# Minibinder design review: SpoVG

The target was putative septation protein SpoVG from Acidobacteriota bacterium.

Target sequence: MEITDVKVIPVEDEKLKAFVSIVFDQCFVVTDIKVIHGPKGLFVSMPSKKRKDGTFKDIAHPLNNQMRQYLEEKVLTVYRQQVAGQAPTPAAPPGGAAPSGSPQGSGGGAGPSSGPEQAPSS

Starting binder sequence: QNSSETEREELRDYIFFMMHLLIIAENQGIPAMVAAYEAASKKKRRRMKRLHRKFRKYAAYFRRAFPKVPEAVELLLRLLEQ

This is the structural model for those sequences.
Amino acid sequence: MEITDVKVIPVEDEKLKAFVSIVFDQCFVVTDIKVIHGPKGLFVSMPSKKRKDGTFKDIAHPLNNQMRQYLEEKVLTVYRQQVAGQAPTPAAPPGGAAPSGSPQGSGGGAGPSSGPEQAPSS
Amino acid sequence: QNSSETEREELRDYIFFMMHLLIIAENQGIPAMVAAYEAASKKKRRRMKRLHRKFRKYAAYFRRAFPKVPEAVELLLRLLEQ
Repeated sequence: MEITDVKVIPVEDEKLKAFVSIVFDQCFVVTDIKVIHGPKGLFVSMPSKKRKDGTFKDIAHPLNNQMRQYLEEKVLTVYRQQVAGQAPTPAAPPGGAAPSGSPQGSGGGAGPSSGPEQAPSS
Repeated sequence: QNSSETEREELRDYIFFMMHLLIIAENQGIPAMVAAYEAASKKKRRRMKRLHRKFRKYAAYFRRAFPKVPEAVELLLRLLEQ
């Protein structure tokens, strides 16, 4: 199963950095994926549903660390490209410069977890 | 700087509406995208036109995210401008 497309639309917010859709094998899409700026830097939040007890449960998620890392790397690569593109300088650097706002440079820390989402940053 | 929870929900709804239709265009063609747009209720289309005017600065990101269907992007933007 391969990621064949990633659609990233950046947003102007301190914590919610983008909305994402992922296409697998050119025939299956997962939507409502987000890029979140957490305490340890950027991470990818899988779509989730709020349960009656107030906890959240992912309705789509990787089953192992290899798939989670693959998915996260693909999404964040596209996110950085979109931010570095034609948009007038948000917090991201212009194209050609080293990304000084690298998601890995903000340190580590799990995002806030409410049960259904695992802390995807590590 | 005028972000609120309401504005964030509106932005989410707008972006999902746009992405949904453009993914249809990429996979099924522009006539399918137009049919899906017209199948939305009149109330939903009016709301999305209002949100488009509020969030039209995001058009450049849709153009970059959907480079394979530039005509679909421009057509959808025009439909929302009406």

All structures and outcomes here were predicted by computation rather than measured, and real binding may differ.

1. I15→L was predicted to destabilize the complex. On binder helix 1, both side chains rested against target I9 and F19, so the contacts did not explain the loss. Isoleucine's branch near the backbone may have fitted this surface better.

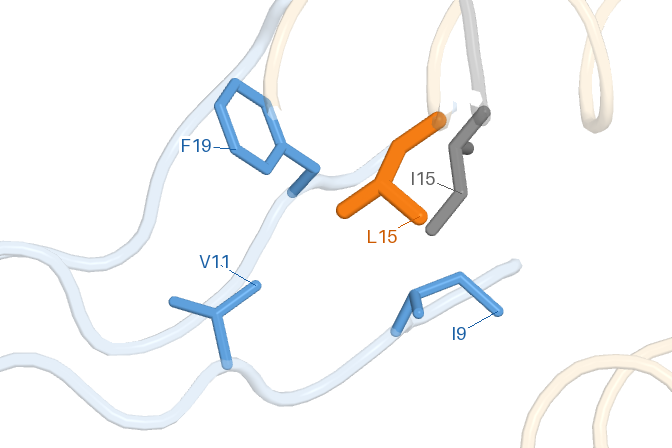
I15→L with target I9, V11 and F19, showing the old side chain in gray, the new in orange and target residues in blue. Throughout, dashed lines are the polar contacts of just the one model drawn; the text follows the consensus of the predictions, so the two can differ.

2. Y61→L, on helix 3, was predicted to be tolerated, with no gain to displace the incumbent, the best design so far. Leucine kept tyrosine's contacts with target I9 and P10, suggesting that the aromatic ring was dispensable.

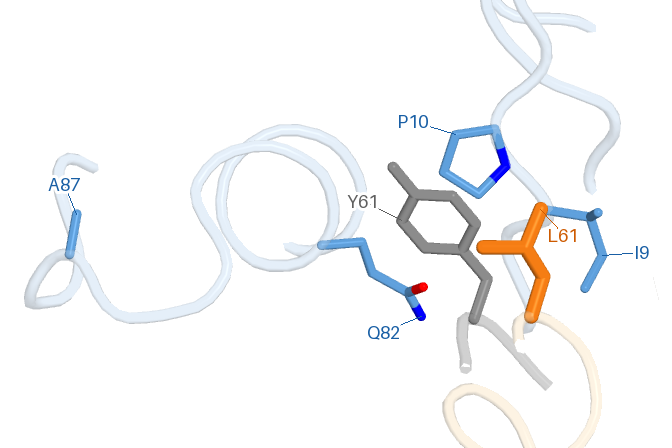
Y61→L beside target I9 and P10.

3. A65→N was predicted to be neutral and was not kept. This helix 3 position retained its backbone hydrogen bond to target K7, while asparagine also touched K7 and bonded to the backbone of target V8. The cost of removing water from the amide may have offset these additions.

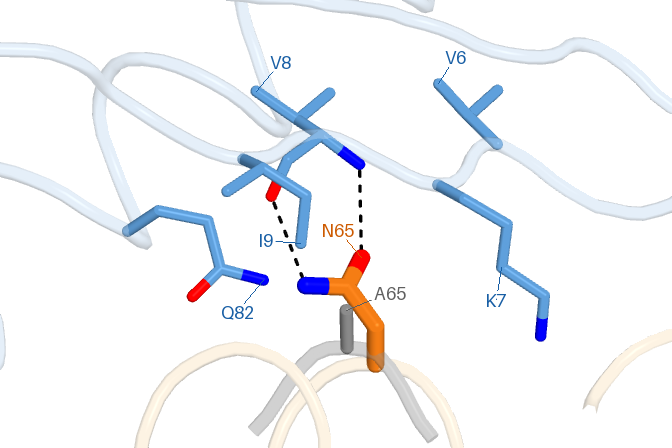
A65→N near target K7, V8 and I9.

4. Y61→N was predicted to be advantageous, and the variant became the incumbent. Asparagine gave up target I9 but stayed against P10 and hydrogen-bonded to its backbone. Since leucine had brought no gain, this bond was a likelier cause than removal of the ring. The benefit came despite binder F16 losing target D32 and binder R64 losing its bond to the target Q82 backbone.

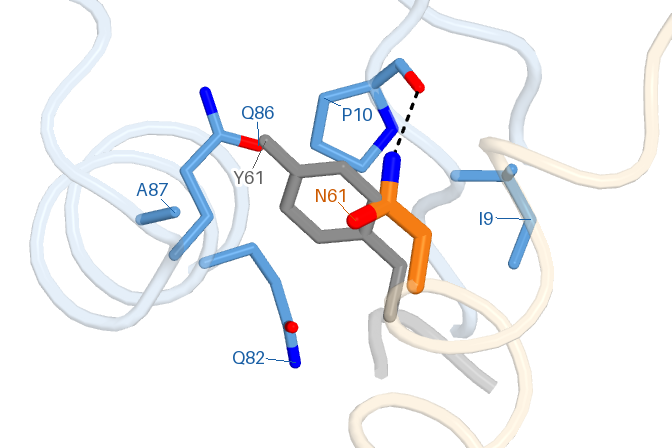
Y61→N with target I9, P10 and Q86.

5. R12→A, on helix 1, was predicted to stabilize the complex and was carried forward with N61. Arginine had formed a salt bridge with target D32 but also lay near the positive target K34. Alanine kept only the contact with target F19, while binder F16 settled against target F19 and D32. Relief of repulsion or crowding may have outweighed the lost bridge.

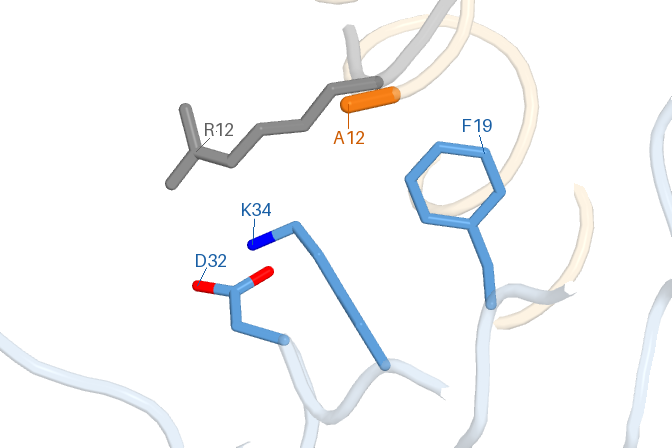
R12→A with target F19, D32 and K34.

6. L11→Y was predicted to be severely damaging. Leucine on helix 1 had touched target V11 and F19, whereas tyrosine kept only F19 and the binder shifted. Binder K57 lost its salt bridge to target E12, and binder Y58 lost its hold on target V11 and E12. The larger ring probably did not fit.

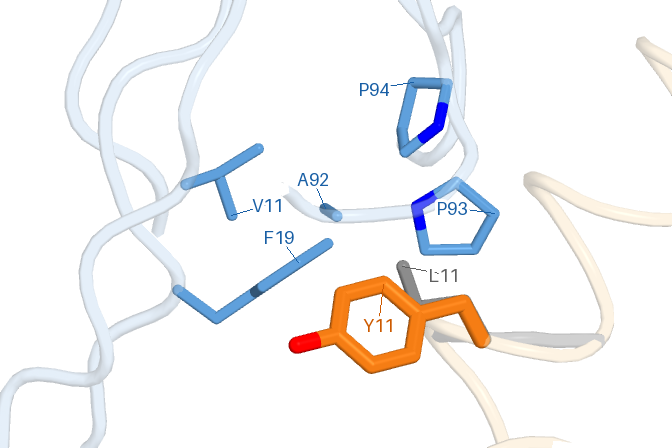
L11→Y near target V11 and F19, with the old binder superimposed on the new pose.

7. E10→Q + A12→R + N61→Y was predicted to destabilize the complex greatly. Binder R12 regained its bridge to target D32, but Y61 lacked asparagine's hydrogen bonds to target P10 and Q86, and binder L11 and F16 left target F19. Position 10 on helix 1 made no lasting contact either way. Undoing the earlier gains was the likely cause, though no swap was isolated here.

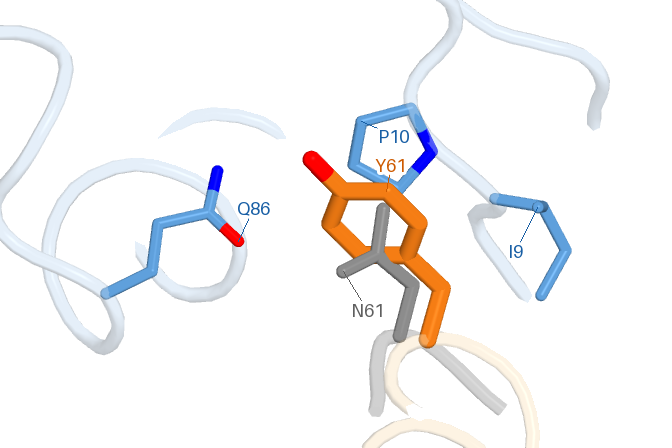
N61→Y with target I9, P10 and Q86.

8. M19→I was predicted to be tolerated, leaving the incumbent in place. Methionine had reached from helix 1 to target I9, F19 and V20, while isoleucine met only I9. Nonpolar contact with that residue was apparently enough.

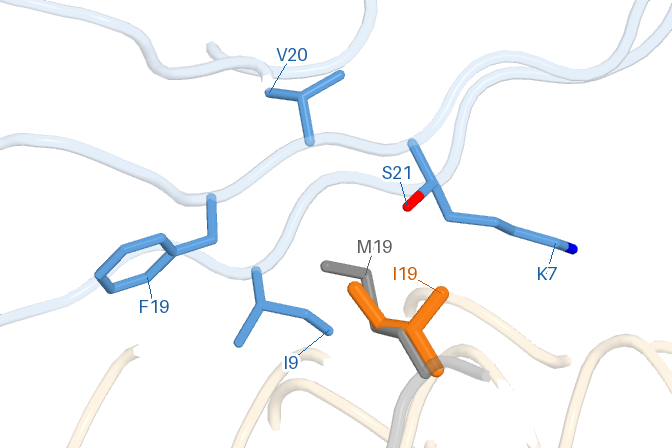
M19→I among target I9, F19 and V20.

9. For E71→D, no real change was predicted, and E71 stayed. Neither acid on helix 4 engaged the target consistently, so shortening the side chain had little at the interface to affect.

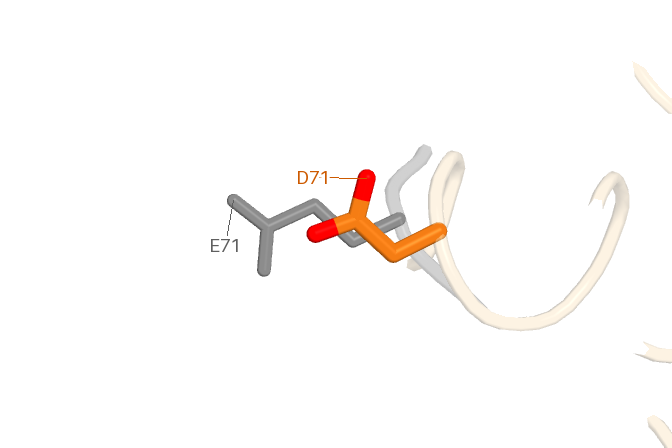
E71→D, with no target residue near enough to draw.

10. F16→Y was predicted to be neutral and was not adopted. Both rings extended from helix 1 to target F19, T31 and D32. Tyrosine added a hydrogen bond to the backbone of target I33, which perhaps only replaced a bond to water.

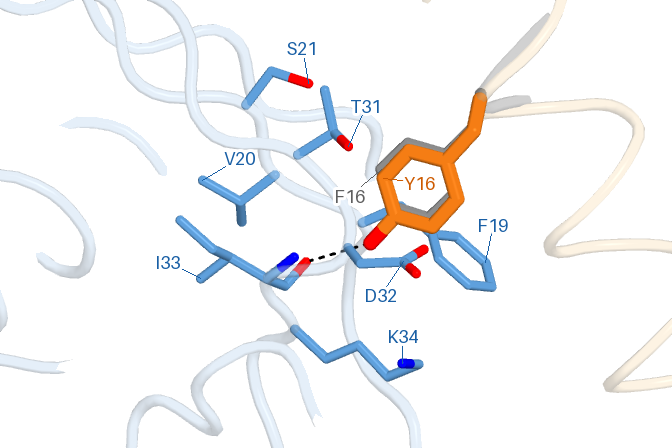
F16→Y with target F19, T31, D32 and I33.

11. R8→W was predicted to be damaging. Arginine on helix 1 had paired with target D13 and leaned on target L16. Tryptophan touched both, along with target V11, but could form no salt bridge. Broader packing seemed a poor substitute for a polar partner to this loop aspartate.

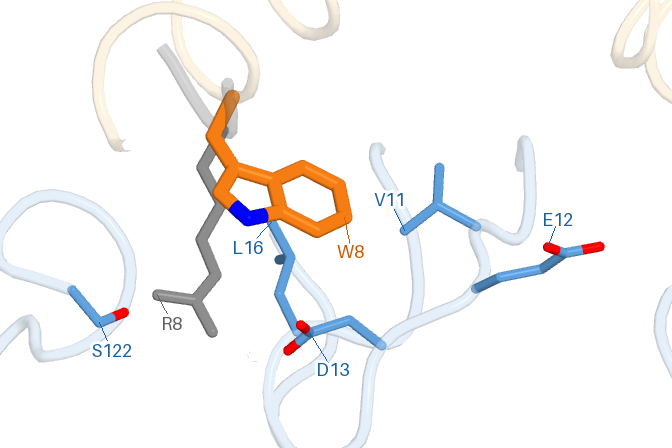
R8→W near target V11, D13 and L16.

12. F66→M, in a binder loop, was predicted to destabilize the complex. Methionine still lay against target K7, but neighboring binder A65 lost its backbone hydrogen bond to that lysine. New packing elsewhere, against target D13 and S21, did not compensate. The rigid ring may have helped position the local backbone.

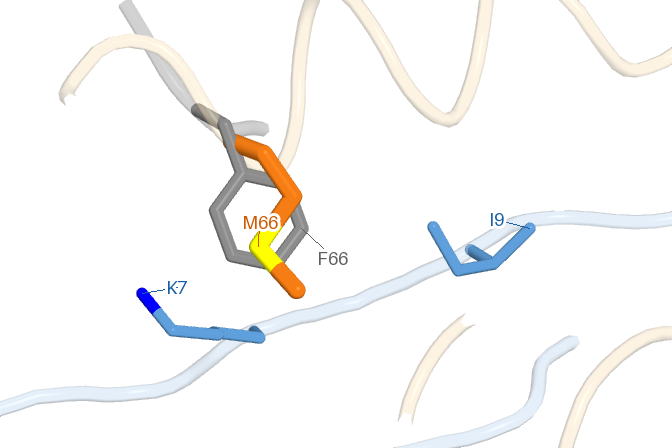
F66→M beside target K7 and I9.

13. P31→D + N61→A + R64→E was predicted to be damaging. On helix 3, A61 touched target I9 but lacked the bonds to target P10 and Q86, and E64 lost arginine's contacts with target G85 and Q86. Binder Y58 also lost its bond to target E12. Position 31 on helix 2 had no regular partner, so the helix 3 losses were plausible causes, though inseparable.

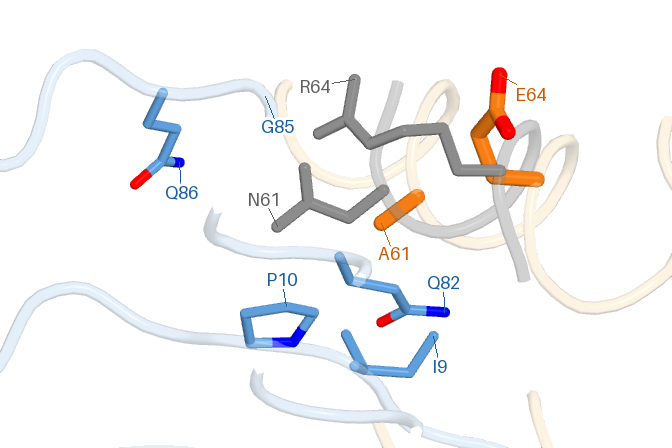
N61→A + R64→E with target I9, P10, G85 and Q86.

14. F62→W was predicted to be strongly destabilizing. Either ring on helix 3 contacted target I9, and binder N61 now touched it too, so the contacts left the drop unexplained. Tryptophan may have been too bulky for the space.

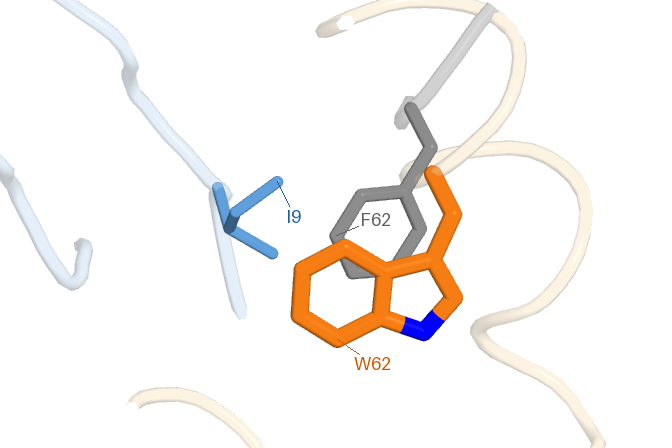
F62→W beside target I9.

15. E10→Q + H20→D + N27→S, all on helix 1, was predicted to be advantageous, and the swaps entered the incumbent together. Position 10 still had no lasting partner, D20 grazed target T31 where histidine had made no consistent contact, and S27 lost asparagine's faint touch on target Q26. These marginal changes did not explain the gain, and no single swap could be credited.

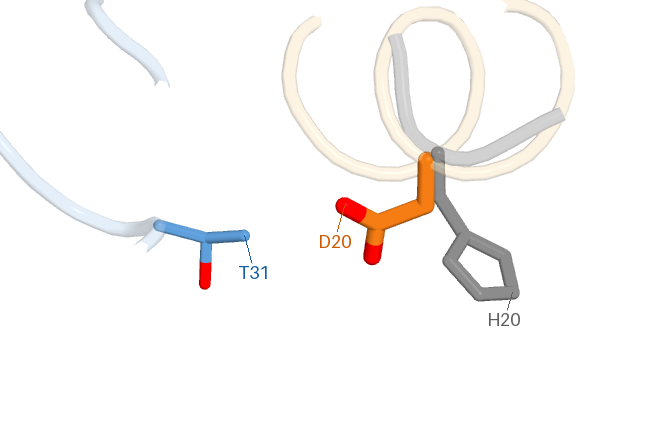
H20→D near target T31.

16. F62→M was predicted to be tolerated but was not retained. Methionine preserved the contact with target I9, while binder M19 reached target S21 and binder R64 left target G85 and Q86. Set beside the tryptophan result, this suggested that size mattered more than aromaticity.

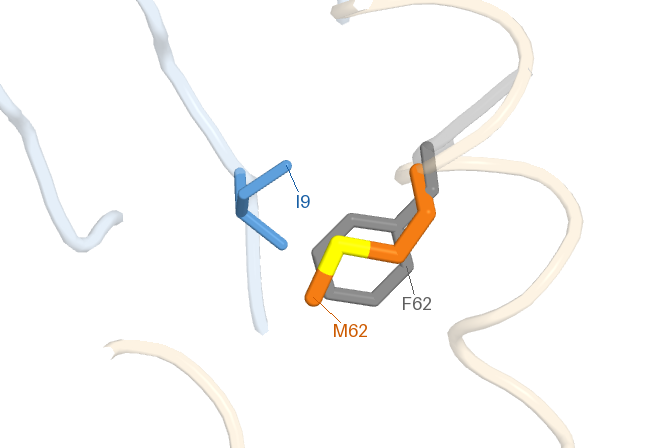
F62→M beside target I9.

17. With R8→H, predicted stability was about the same, and R8 remained. Histidine replaced the salt bridge to target D13 with a hydrogen bond and still rested on target L16. Unlike tryptophan, it kept a polar link to the aspartate, which apparently sufficed.

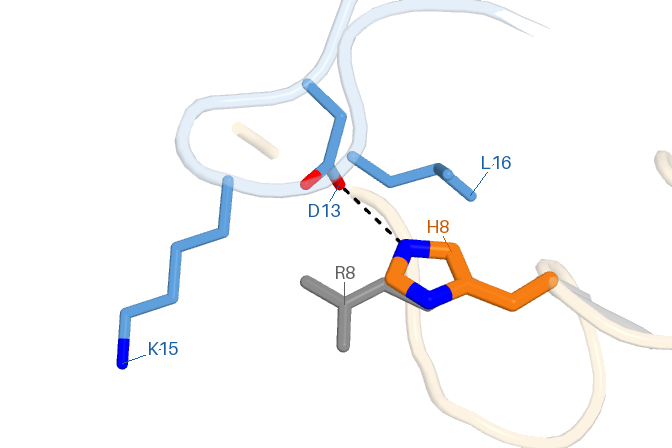
R8→H with target D13, K15 and L16.

18. D20→K + E26→R + Y58→R was predicted to be highly damaging. K20 lost the light contact with target T31, and R26 forfeited the salt bridge to target K7 while only brushing target D5. On helix 3, R58 bonded to the target P10 backbone in place of tyrosine's contacts with target V11 and E12. Binder K57's bridge to E12 also broke. Any of these losses could have contributed.

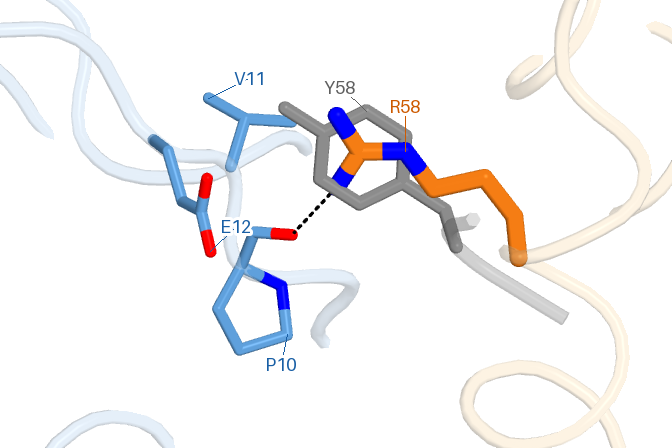
Y58→R with target P10, V11 and E12.

19. M19→H was predicted to destabilize the complex severely. Histidine stayed against target K7 and hydrogen-bonded to target S21, but lost target I9, F19 and V20. Because isoleucine had managed with I9 alone, the likely problem was a polar ring that left this hydrophobic patch altogether.

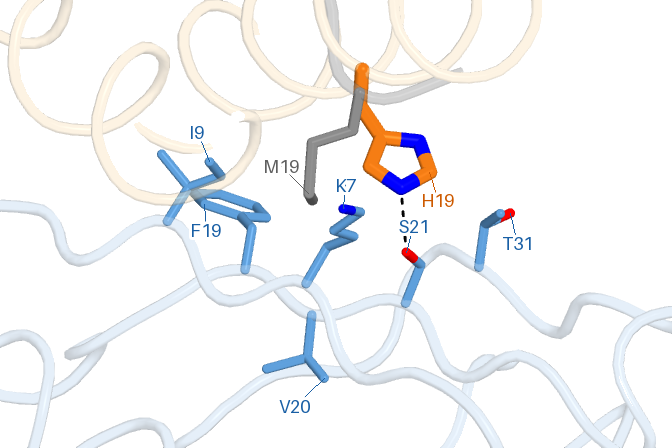
M19→H among target K7, I9, F19, V20 and S21.

The best design overall was variant 15, carrying E10→Q + R12→A + H20→D + N27→S + Y61→N. It was predicted to form a far more favorable complex than the starting binder, with a confidently modelled interface.

Final binder sequence: QNSSETEREQLADYIFFMMDLLIIAESQGIPAMVAAYEAASKKKRRRMKRLHRKFRKYAANFRRAFPKVPEAVELLLRLLEQ

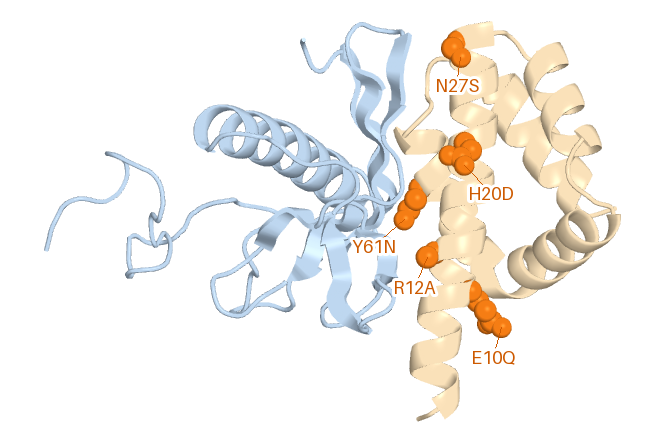
The whole final complex, with the target in pale blue, the binder in pale orange and side chains changed from the start as orange spheres.

The predictions favored a close-fitting nonpolar cover over target I9, V11 and F19, supplied by binder L11, I15, F16 and M19 on helix 1 and Y58 and F62 on helix 3. Tyrosine at 16, isoleucine at 19 and methionine at 62 were acceptable alternatives. Position 15 preferred isoleucine to leucine, and position 12 preferred a small alanine to arginine.

Around that patch, they favored asparagine at binder 61, bonded to the target P10 backbone, arginine or histidine at 8 facing target D13, and phenylalanine at 66 beside target K7. The best design also kept salt bridges from binder E26 to target K7 and binder K57 to target E12, with binder R64 against target Q82, G85 and Q86, although none of these positions was varied alone. The predictions argued against larger rings at binder 11 and 62, histidine at 19 and tryptophan at 8. Extra hydrogen bonds did not reliably help, least of all when they came at the expense of hydrophobic contact.